# Design review: an antibody Fv against a bacterial DUF6809 family protein

An aspartate on a helix of the target, a bacterial DUF6809 family protein, stood out in the starting complex: the antibody's CDR-H2 loop gathered around it with both backbone and side-chain hydrogen bonds. All structures and outcomes here were computed rather than measured, and real binding may differ.

Target sequence: MYDYMQALQEKFFSDDIYAKQRQEIETIRCKLSHTLDKQQRKLLLQLVDAESQLRDDMALDSFIAGFRLACGIGSELGRSNWYS

Starting Fv: VH: QVQLLESGGKLVKPGGSLRLSCAASGFTFSDYDMIWIRQAPGKGLEWISYISRMGSYTIYADSLMGRFTISRDNAKNSLYLQMNSLRTEDTAVYYCARDEDFNEDDDDDEDKSDHWGQGTLVTVSS VL: DIVMTQSPLSLPVTPGEPASISCRSSQSLDNLPPPPEFEWYLQKPGQSPQLLIYLVSKRISGVPDRFSGSGSGTDFTLKISRVEAEDAGVYYCMQDYALKWTFGGGTKVEIK

Predicted complex (target, then binder):
């Protein structure tokens, strides 16, 4: 289920519209990294890395929930008695 | 015990594609950034790519010109290198390695070691 | 990108004699924001590389005290005070500025 839904999400979803926001995040990470020691830089990368993974997981879960909702609505509309 | 085991190296024709795998065990794979390094026969070490522990940041050597892609699957404890448009100069032993987070103020705390796989040979020849 | 240049390329050594390996970076590592790690690796014949020295001068566990690292700026040195047969192999310096690793070209230490 998840592998199939992930493939569908990747095929029909473009995140080109977030390129500017991604660049802004990377710019801030780089600026902060210049003031940190190595271990602080690793912690910062871990934070941004974990947040990125959380966003990806939430996006996939939302995509699946939306798909299930659409299927449910479609089933109810198909079951509704149009001439009553 | 930390172990890294590369696989997938074989003979490939120029222009072909190949995917290498690195199986990790003996540690929490998702806690470590990972690295690919290669060594052409009789030559020195060449860094190829770096990937952050969740996979959100990847960095490549400029010499690869966008032909290789590093990835990881933390659920499978596996690191990957997808190699496309292979050339004869890509012939090398490919190593995966764990990026170590040595603490400069803990120099007497724990046995410190780095961890590399044994390597997998990729040969690109007609 | 930072280029690491090692010398000599080949170093034949009589057992019990000292050895010295030099690594020069194309720019000062001290002035980079932030400064990168500097490390020494050894690749013994038929083996994967292994870390010897990290943070310029700190020995990895199990590395004998005959190995010492030093240097700053552009010039770094690995010294072996009394070379033994087991020290044969190729030595590489490495730096990791901006998570981009660069290795030196290697120094092959041969036991005569």
């Amino acid at each position: 289920m998840y592998d199939y839904m992930q493939a569908l999400q990747e095929k029909f979803f473009s995140d080109d519209i977030y390129a500017k926001q991604r660049q802004e995040i990377e710019t801030i990470r780089c600026k902060l990294s210049h003031t940190l020691d190595k271990q602080q830089r690793k912690l910062l990368l871990q934070l941004v890395d974990a947040e990125s993974q959380l966003r990806d997981d939430m996006a996939l879960d939302s995509f699946i929930a939306g798909f299930r909702l659409a299927c449910g609505i479609g089933s109810e509309l198909g079951r509704s008695n149009w001439y009553s | 015990q930390v172990q890294l085991l590369e696989s997938g190296g074989k003979l490939v024709k120029p222009g072909g594609s190949l995917r290498l795998s690195c199986a990790a065990s003996g540690f929490t794979f998702s806690d470590y950034d990972m690295i690919w390094i290669r060594q052409a026969p009789g030559k020195g070490l060449e860094w190829i790519s770096y990937i952050s522990r969740m996979g959100s940041y990847t960095i490549y050597a400029d010499s690869l010109m966008g032909r290789f892609t590093i990835s990881r699957d933390n659920a499978k404890n596996s690191l990957y290198l997808q190699m496309n448009s292979l050339r004869t100069e890509d012939t090398a032993v490919y190593y995966c390695a764990r990026d170590e987070d040595f603490n400069e103020d803990d120099d007497d705390d724990e046995d410190k070691s780095d961890h590399w796989g044994q390597g997998t040979l990729v040969t690109v020849s007609s | 990108d930072i280029v690491m240049t090692q010398s000599p390329l080949s170093l034949p050594v009589t057992p019990g004699e000292p050895a010295s390996i030099s690594c020069r970076s194309s720019q000062s590592l001290d002035n980079l924001p932030p400064p990168p790690e500097f490390e020494w690796y050894l690749q013994k014949p038929g083996q994967s590389p292994q870390l010897l020295i990290y943070l310029v001068s700190k020995r990895i566990s199990g590395v004998p005290d005959r190995f010492s690292g030093s240097g700053s700026g552009t010039d770094f040195t690995l010294k072996i005070s009394r070379v033994e047969a087991e020290d044969a192999g190729v030595y590489y310096c490495m730096q990791d500025y901006a998570l981009k690793w660069t290795f030196g070209g290697g120094t092959k230490v041969e036991i005569k």

Numbering runs sequentially along each chain, not by an antibody scheme, and residues without a VH or VL label belong to the target. The aspartate was Asp49. Beside it lay hydrophobic Leu45, followed by a basic stretch of Lys42, Arg41 and Lys38, with Arg29 and His34 also in the site. The starting Fv was the first parent, meaning the best design so far.

## 1. VH G55L and Y57L, VL D96L and L99M

It seemed that VH G55L and Y57L with VL D96L and L99M left predicted affinity lower. In the parent, VH Tyr57 hydrogen-bonded to Glu26 and lay against Arg29 and Leu45, while VL Asp96 paired with Lys38. The other two positions made little contact. The mutant could not be placed reliably, so the loss of polar partners was only a possible cause. The parent was kept.

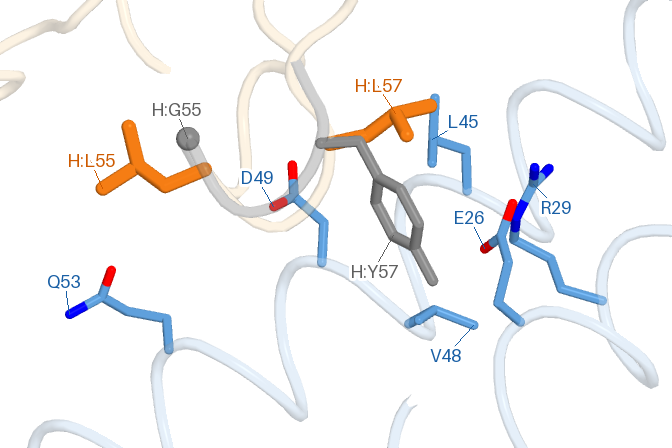
VH Y57L and G55L overlaid on the parent's pose near Glu26, Arg29, Leu45 and Asp49, with old side chains gray, new ones orange and target residues blue. Here and below, any dashes link polar atoms that lie close in one sampled model; the discussion ignores those that don't recur across predictions.

## 2. VL P33K

With VL P33K, the binder was predicted to bind more tightly. The CDR-L1 proline had rested on His34, whereas the lysine lay against Asp37 and formed a salt bridge with it, a plausible source of the gain. Nearby, VL Glu37 picked up Arg41 and VL Asp96 released Lys38. This mutant became the parent.

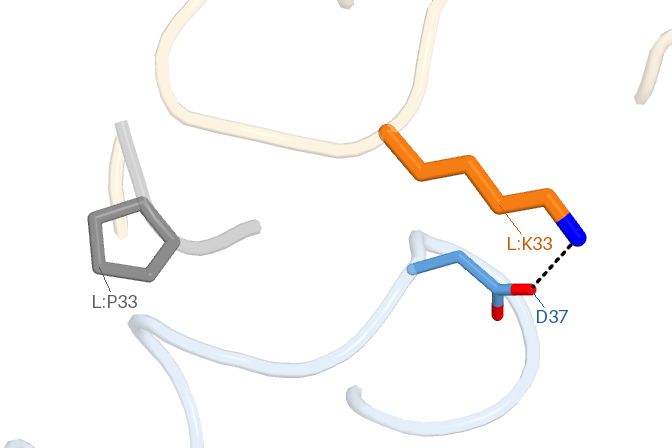
VL P33K beside Asp37, with the earlier binder overlaid on the new pose.

## 3. VH M54L

Put simply, VH M54L was expected to stick about as well as the parent. Leucine lost methionine's contact with Gln53 but still touched Asp49 and Ala50. The backbone hydrogen bond to Asp49, which needs no particular side chain, survived. Methionine was retained.

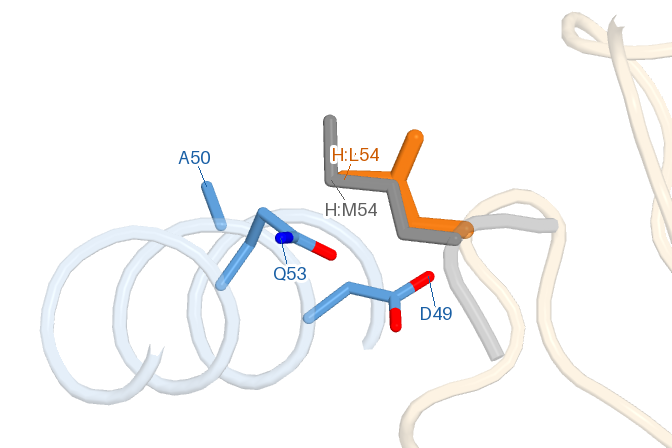
VH M54L with Asp49, Ala50 and Gln53.

## 4. VH R53Q, S56A and Y57L, VL E37Q

VH R53Q, S56A and Y57L with VL E37Q left the modelled hold tighter than the parent's. VH Gln53 kept the arginine's contacts with Gln46 and Asp49 without putting a positive charge near Lys42, which probably relieved repulsion. VH Ala56 traded side-chain hydrogen bonding to Asp49 for contact with Val48, and VH Leu57 gave up Glu26 while staying against Arg29 and Leu45.

VL Gln37 lost the salt bridge to Arg41, but VH Asp99 and VL Asp96 each gained one with Lys38. All four mutations were carried forward, and none could be credited alone.

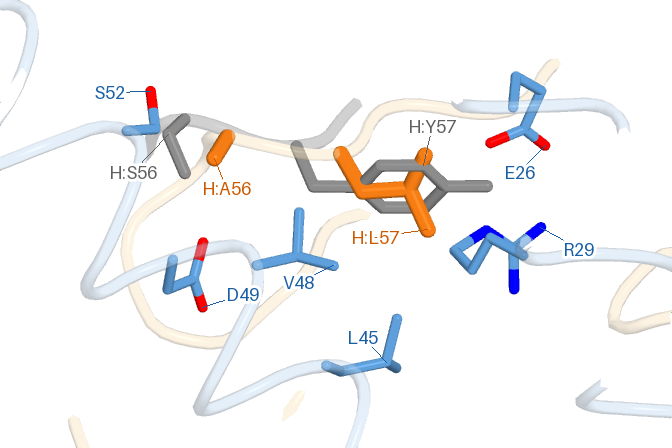
VH Y57L and S56A with Glu26, Arg29, Leu45, Val48 and Asp49.

## 5. VL A98R

VL A98R appeared to leave predicted affinity far lower. The CDR-L3 alanine had only grazed Cys30 and His34, and the mutant gave no dependable pose. A long, charged side chain may have lacked room so close to the helix. Alanine stayed.

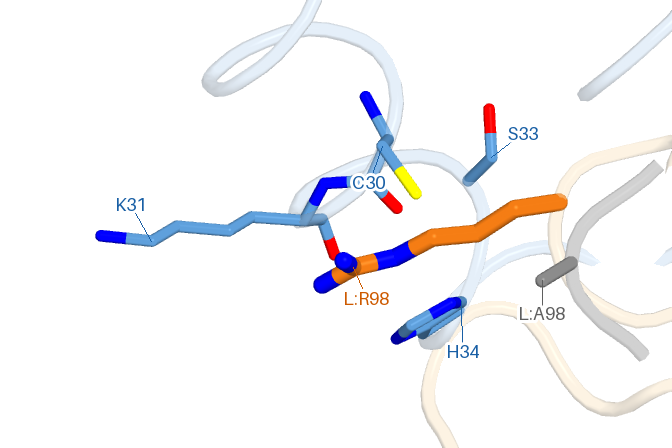
VL A98R overlaid on the parent's pose near Cys30, Lys31, Ser33 and His34.

## 6. VH I59T, VL D96Y

As for VH I59T with VL D96Y, computed binding was far looser. VH Ile59 had merely brushed Arg29, but VL Asp96 had formed salt bridges with Lys38 and Arg41. Removing that charge was the likelier cause, although the mutations were not separated and the mutant's placement was uncertain. Both were dropped.

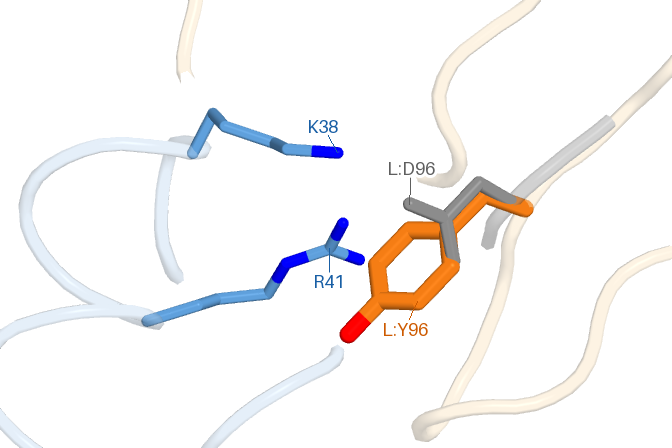
VL D96Y overlaid on the parent's pose beside Lys38 and Arg41.

## 7. VH M54D and L57R, VL N31D and Q37E

In short, VH M54D and L57R with VL N31D and Q37E were predicted to make the binder stick far less tightly. New salt bridges joined VH Arg57 to Asp49 and VL Glu37 to Arg41, while VL Asp31 remained peripheral. However, the pose shifted, and VH positions 52 to 54 lost their hydrogen bonds to Asp49. VH Asp54 may have repelled that carboxylate, or the arginine may have competed for it. The parent stood.

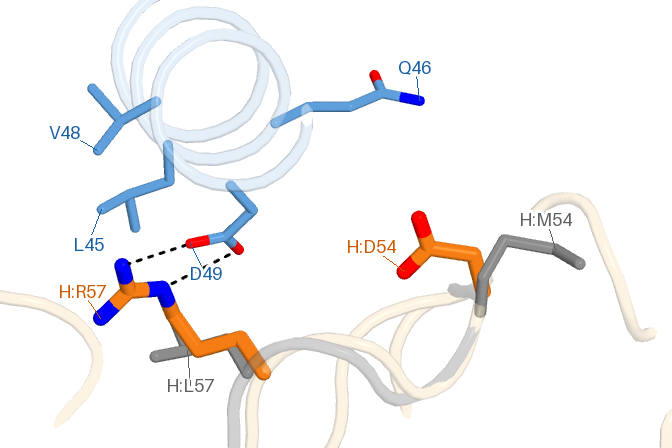
VH L57R and M54D near Leu45, Gln46 and Asp49, with the earlier binder overlaid on the new pose.

## 8. VH M54A and F102L

VH M54A with F102L left the expected hold about as it was. Even alanine preserved the backbone hydrogen bond and packing with Asp49, suggesting that methionine's bulk added little. VH Leu102, like the phenylalanine, scarcely reached Lys38. New contacts elsewhere with Gln40 and Lys42 brought no evident benefit, and neither mutation was kept.

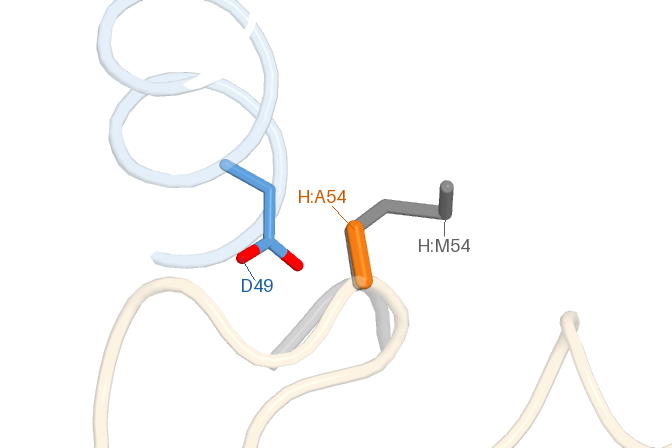
VH M54A beside Asp49.

## 9. VL Y97S

It seemed that VL Y97S left predicted affinity roughly where it was. The tyrosine had leaned on His34, while serine only skimmed His34 and Arg41, so the ring was apparently dispensable. The parent was unchanged.

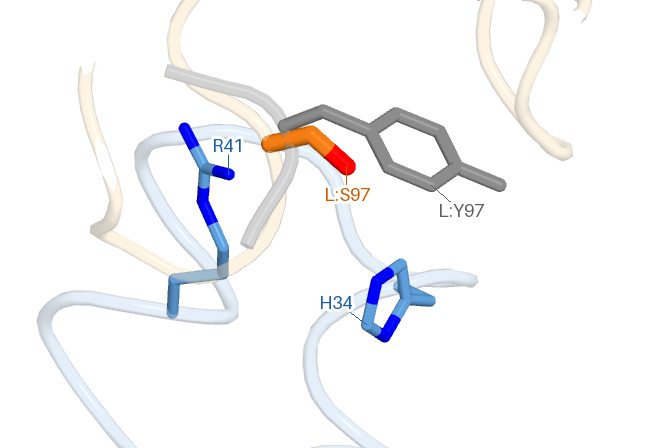
VL Y97S with His34 and Arg41.

## 10. VH S52F

With VH S52F, the binder was predicted to bind far more loosely. The serine had hydrogen-bonded to Asp49. Phenylalanine cannot make that bond and probably crowded the loop, though no trustworthy pose was available to confirm this. Serine was retained.

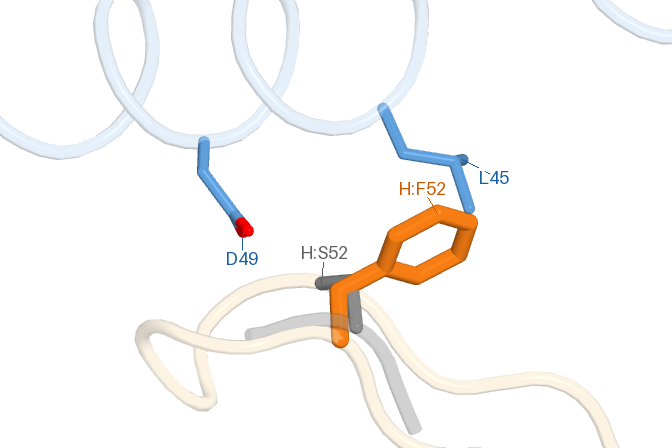
VH S52F overlaid on the parent's pose near Leu45 and Asp49.

## 11. VL Y97L

Put simply, VL Y97L made the modelled binder stick much as before. Leucine took over the tyrosine's packing against His34. Elsewhere, Lys42 exchanged its salt bridges with VH Asp33 and VH Asp99 for one with VH Asp101, at no apparent cost. The mutation was not adopted.

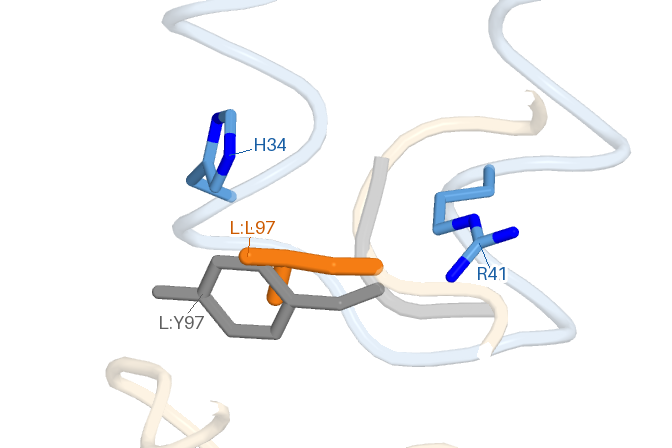
VL Y97L with His34 and Arg41.

## 12. VH D33Q

VH D33Q left the predicted hold tighter than the parent's. The CDR-H1 aspartate had paired with Lys42, whereas glutamine settled against Leu45. Lys42 also let go of VH Asp99, gaining a salt bridge with VH Asp101 and a hydrogen bond to the VH Asp31 backbone, while its own backbone bonded to VH Gln53. This arrangement may have satisfied the lysine while covering Leu45 with a neutral side chain. The mutant became the parent.

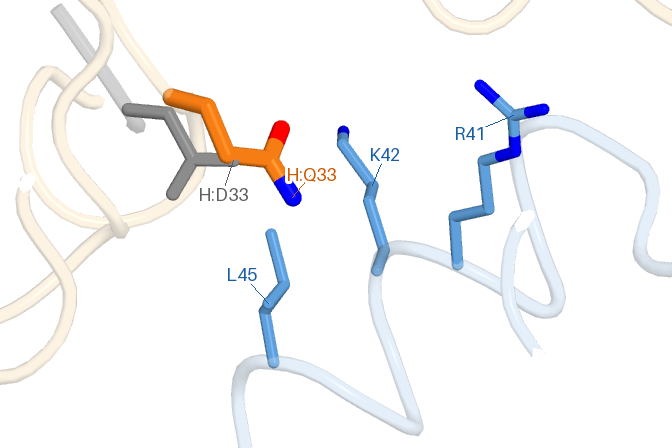
VH D33Q with Arg41, Lys42 and Leu45.

## 13. VH E100D and F102I, VL N31Y and D96E

VH E100D and F102I with VL N31Y and D96E appeared to leave computed affinity far lower. Both VH positions had been marginal to Lys38. By contrast, VL Asn31 had hydrogen-bonded to the His34 backbone, and VL Asp96 had engaged Lys38 and Arg41. Tyrosine's bulk or glutamate's extra length could have spoiled that geometry, but without a reliable pose the cause stayed unresolved. All four were discarded.

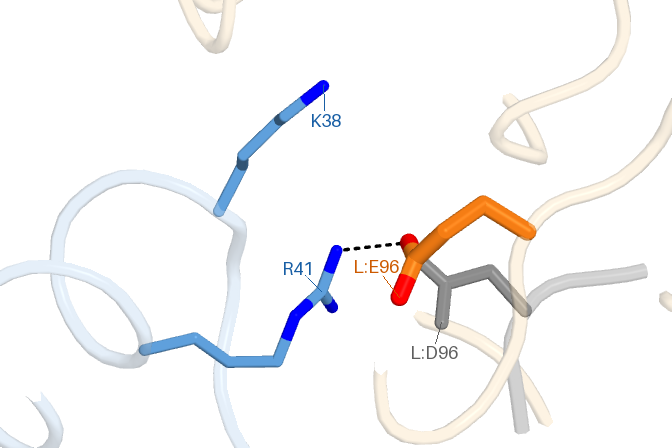
VL D96E with Lys38 and Arg41.

## 14. VH A56Q, VL L99E

As for VH A56Q with VL L99E, predicted binding was tighter. VH Gln56 kept alanine's contacts with Asp49 and reached farther along the helix to hydrogen-bond with the target's Ser52 and Gln53. VL Leu99 had sat against Arg29, Arg41 and Leu45. Glutamate still touched Leu45, but also formed salt bridges with both arginines and a hydrogen bond with Ser33, an apparently better match for these basic surroundings. Both mutations were carried forward, their separate shares unknown.

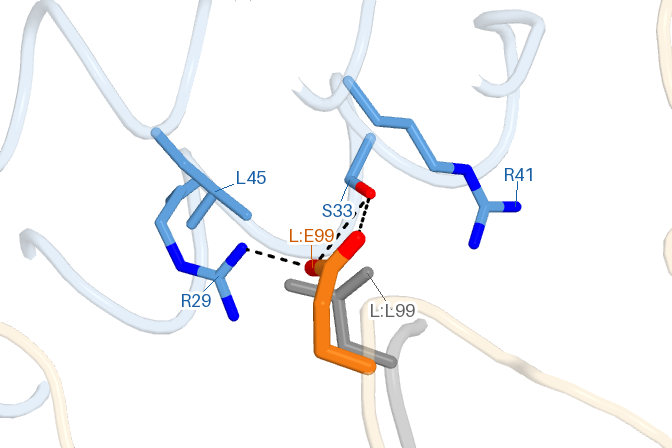
VL L99E with Arg29, Ser33, Arg41 and Leu45.

## 15. VH Q56T

In short, VH Q56T was expected to stick about as tightly as the parent. Threonine lost the hydrogen bonds to the target's Ser52 and Gln53 but added a side-chain bond to Asp49, perhaps an even trade. Glutamine stayed.

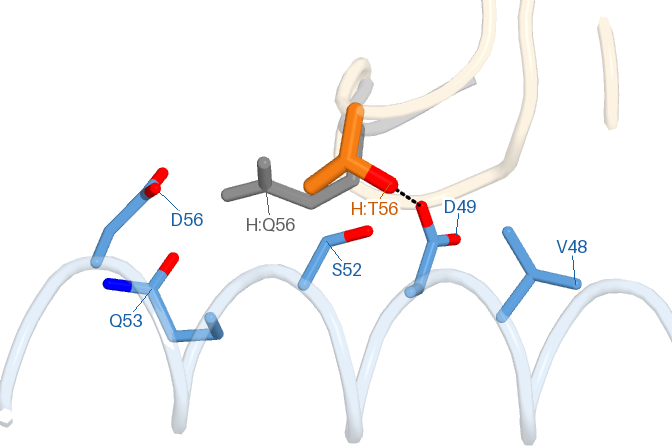
VH Q56T with the target's Val48, Asp49, Ser52, Gln53 and Asp56.

## The final design and what the predictions favored

Mutant 14 was the best overall, with a confidently modelled interface and far better predicted binding than the start. It carried VH D33Q, R53Q, S56Q and Y57L, plus VL P33K, E37Q and L99E.

Final Fv: VH: QVQLLESGGKLVKPGGSLRLSCAASGFTFSDYQMIWIRQAPGKGLEWISYISQMGQLTIYADSLMGRFTISRDNAKNSLYLQMNSLRTEDTAVYYCARDEDFNEDDDDDEDKSDHWGQGTLVTVSS VL: DIVMTQSPLSLPVTPGEPASISCRSSQSLDNLKPPPQFEWYLQKPGQSPQLLIYLVSKRISGVPDRFSGSGSGTDFTLKISRVEAEDAGVYYCMQDYAEKWTFGGGTKVEIK

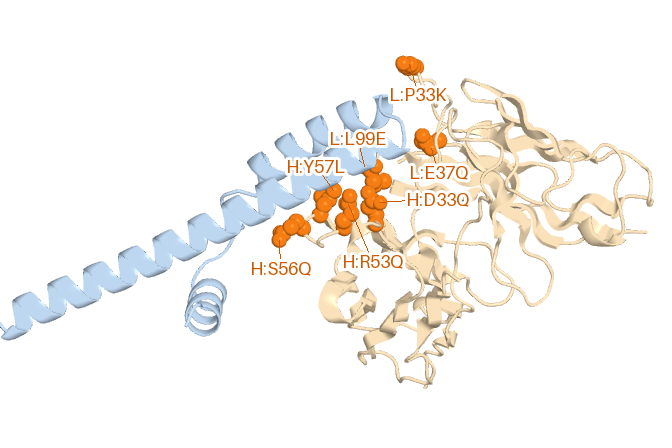
The whole final complex, with the target pale blue, the binder pale orange and side chains that differ from the start as orange spheres.

The predictions favored a CDR-H2 that held Asp49 through its backbone and a small hydrogen-bonding side chain, VH Ser52. VH position 54 accepted methionine, leucine or alanine, and VH position 56 did about equally well with glutamine or threonine. Neutral VH Gln33 and VH Tyr50 covered Leu45.

The basic residues were best met by well-placed acids: VL Asp96 for Lys38 and Arg41, VL Glu99 for Arg29 and Arg41, VH Asp99 for Lys38, and VH Asp101 for Lys42. Placement seemed to matter more than total charge, since removing the acid at VH position 33 helped. Lysine was preferred to proline at VL position 33, although its salt bridge to Asp37 was absent from the final model. VL position 97 needed no aromatic ring.

The clearest things to avoid were bulky replacements for VH Ser52 and VL Ala98. On weaker evidence from combined mutations, the predictions also disfavored replacing VL Asp96, putting a positive charge beside Lys42, and adding charges to CDR-H2 around Asp49.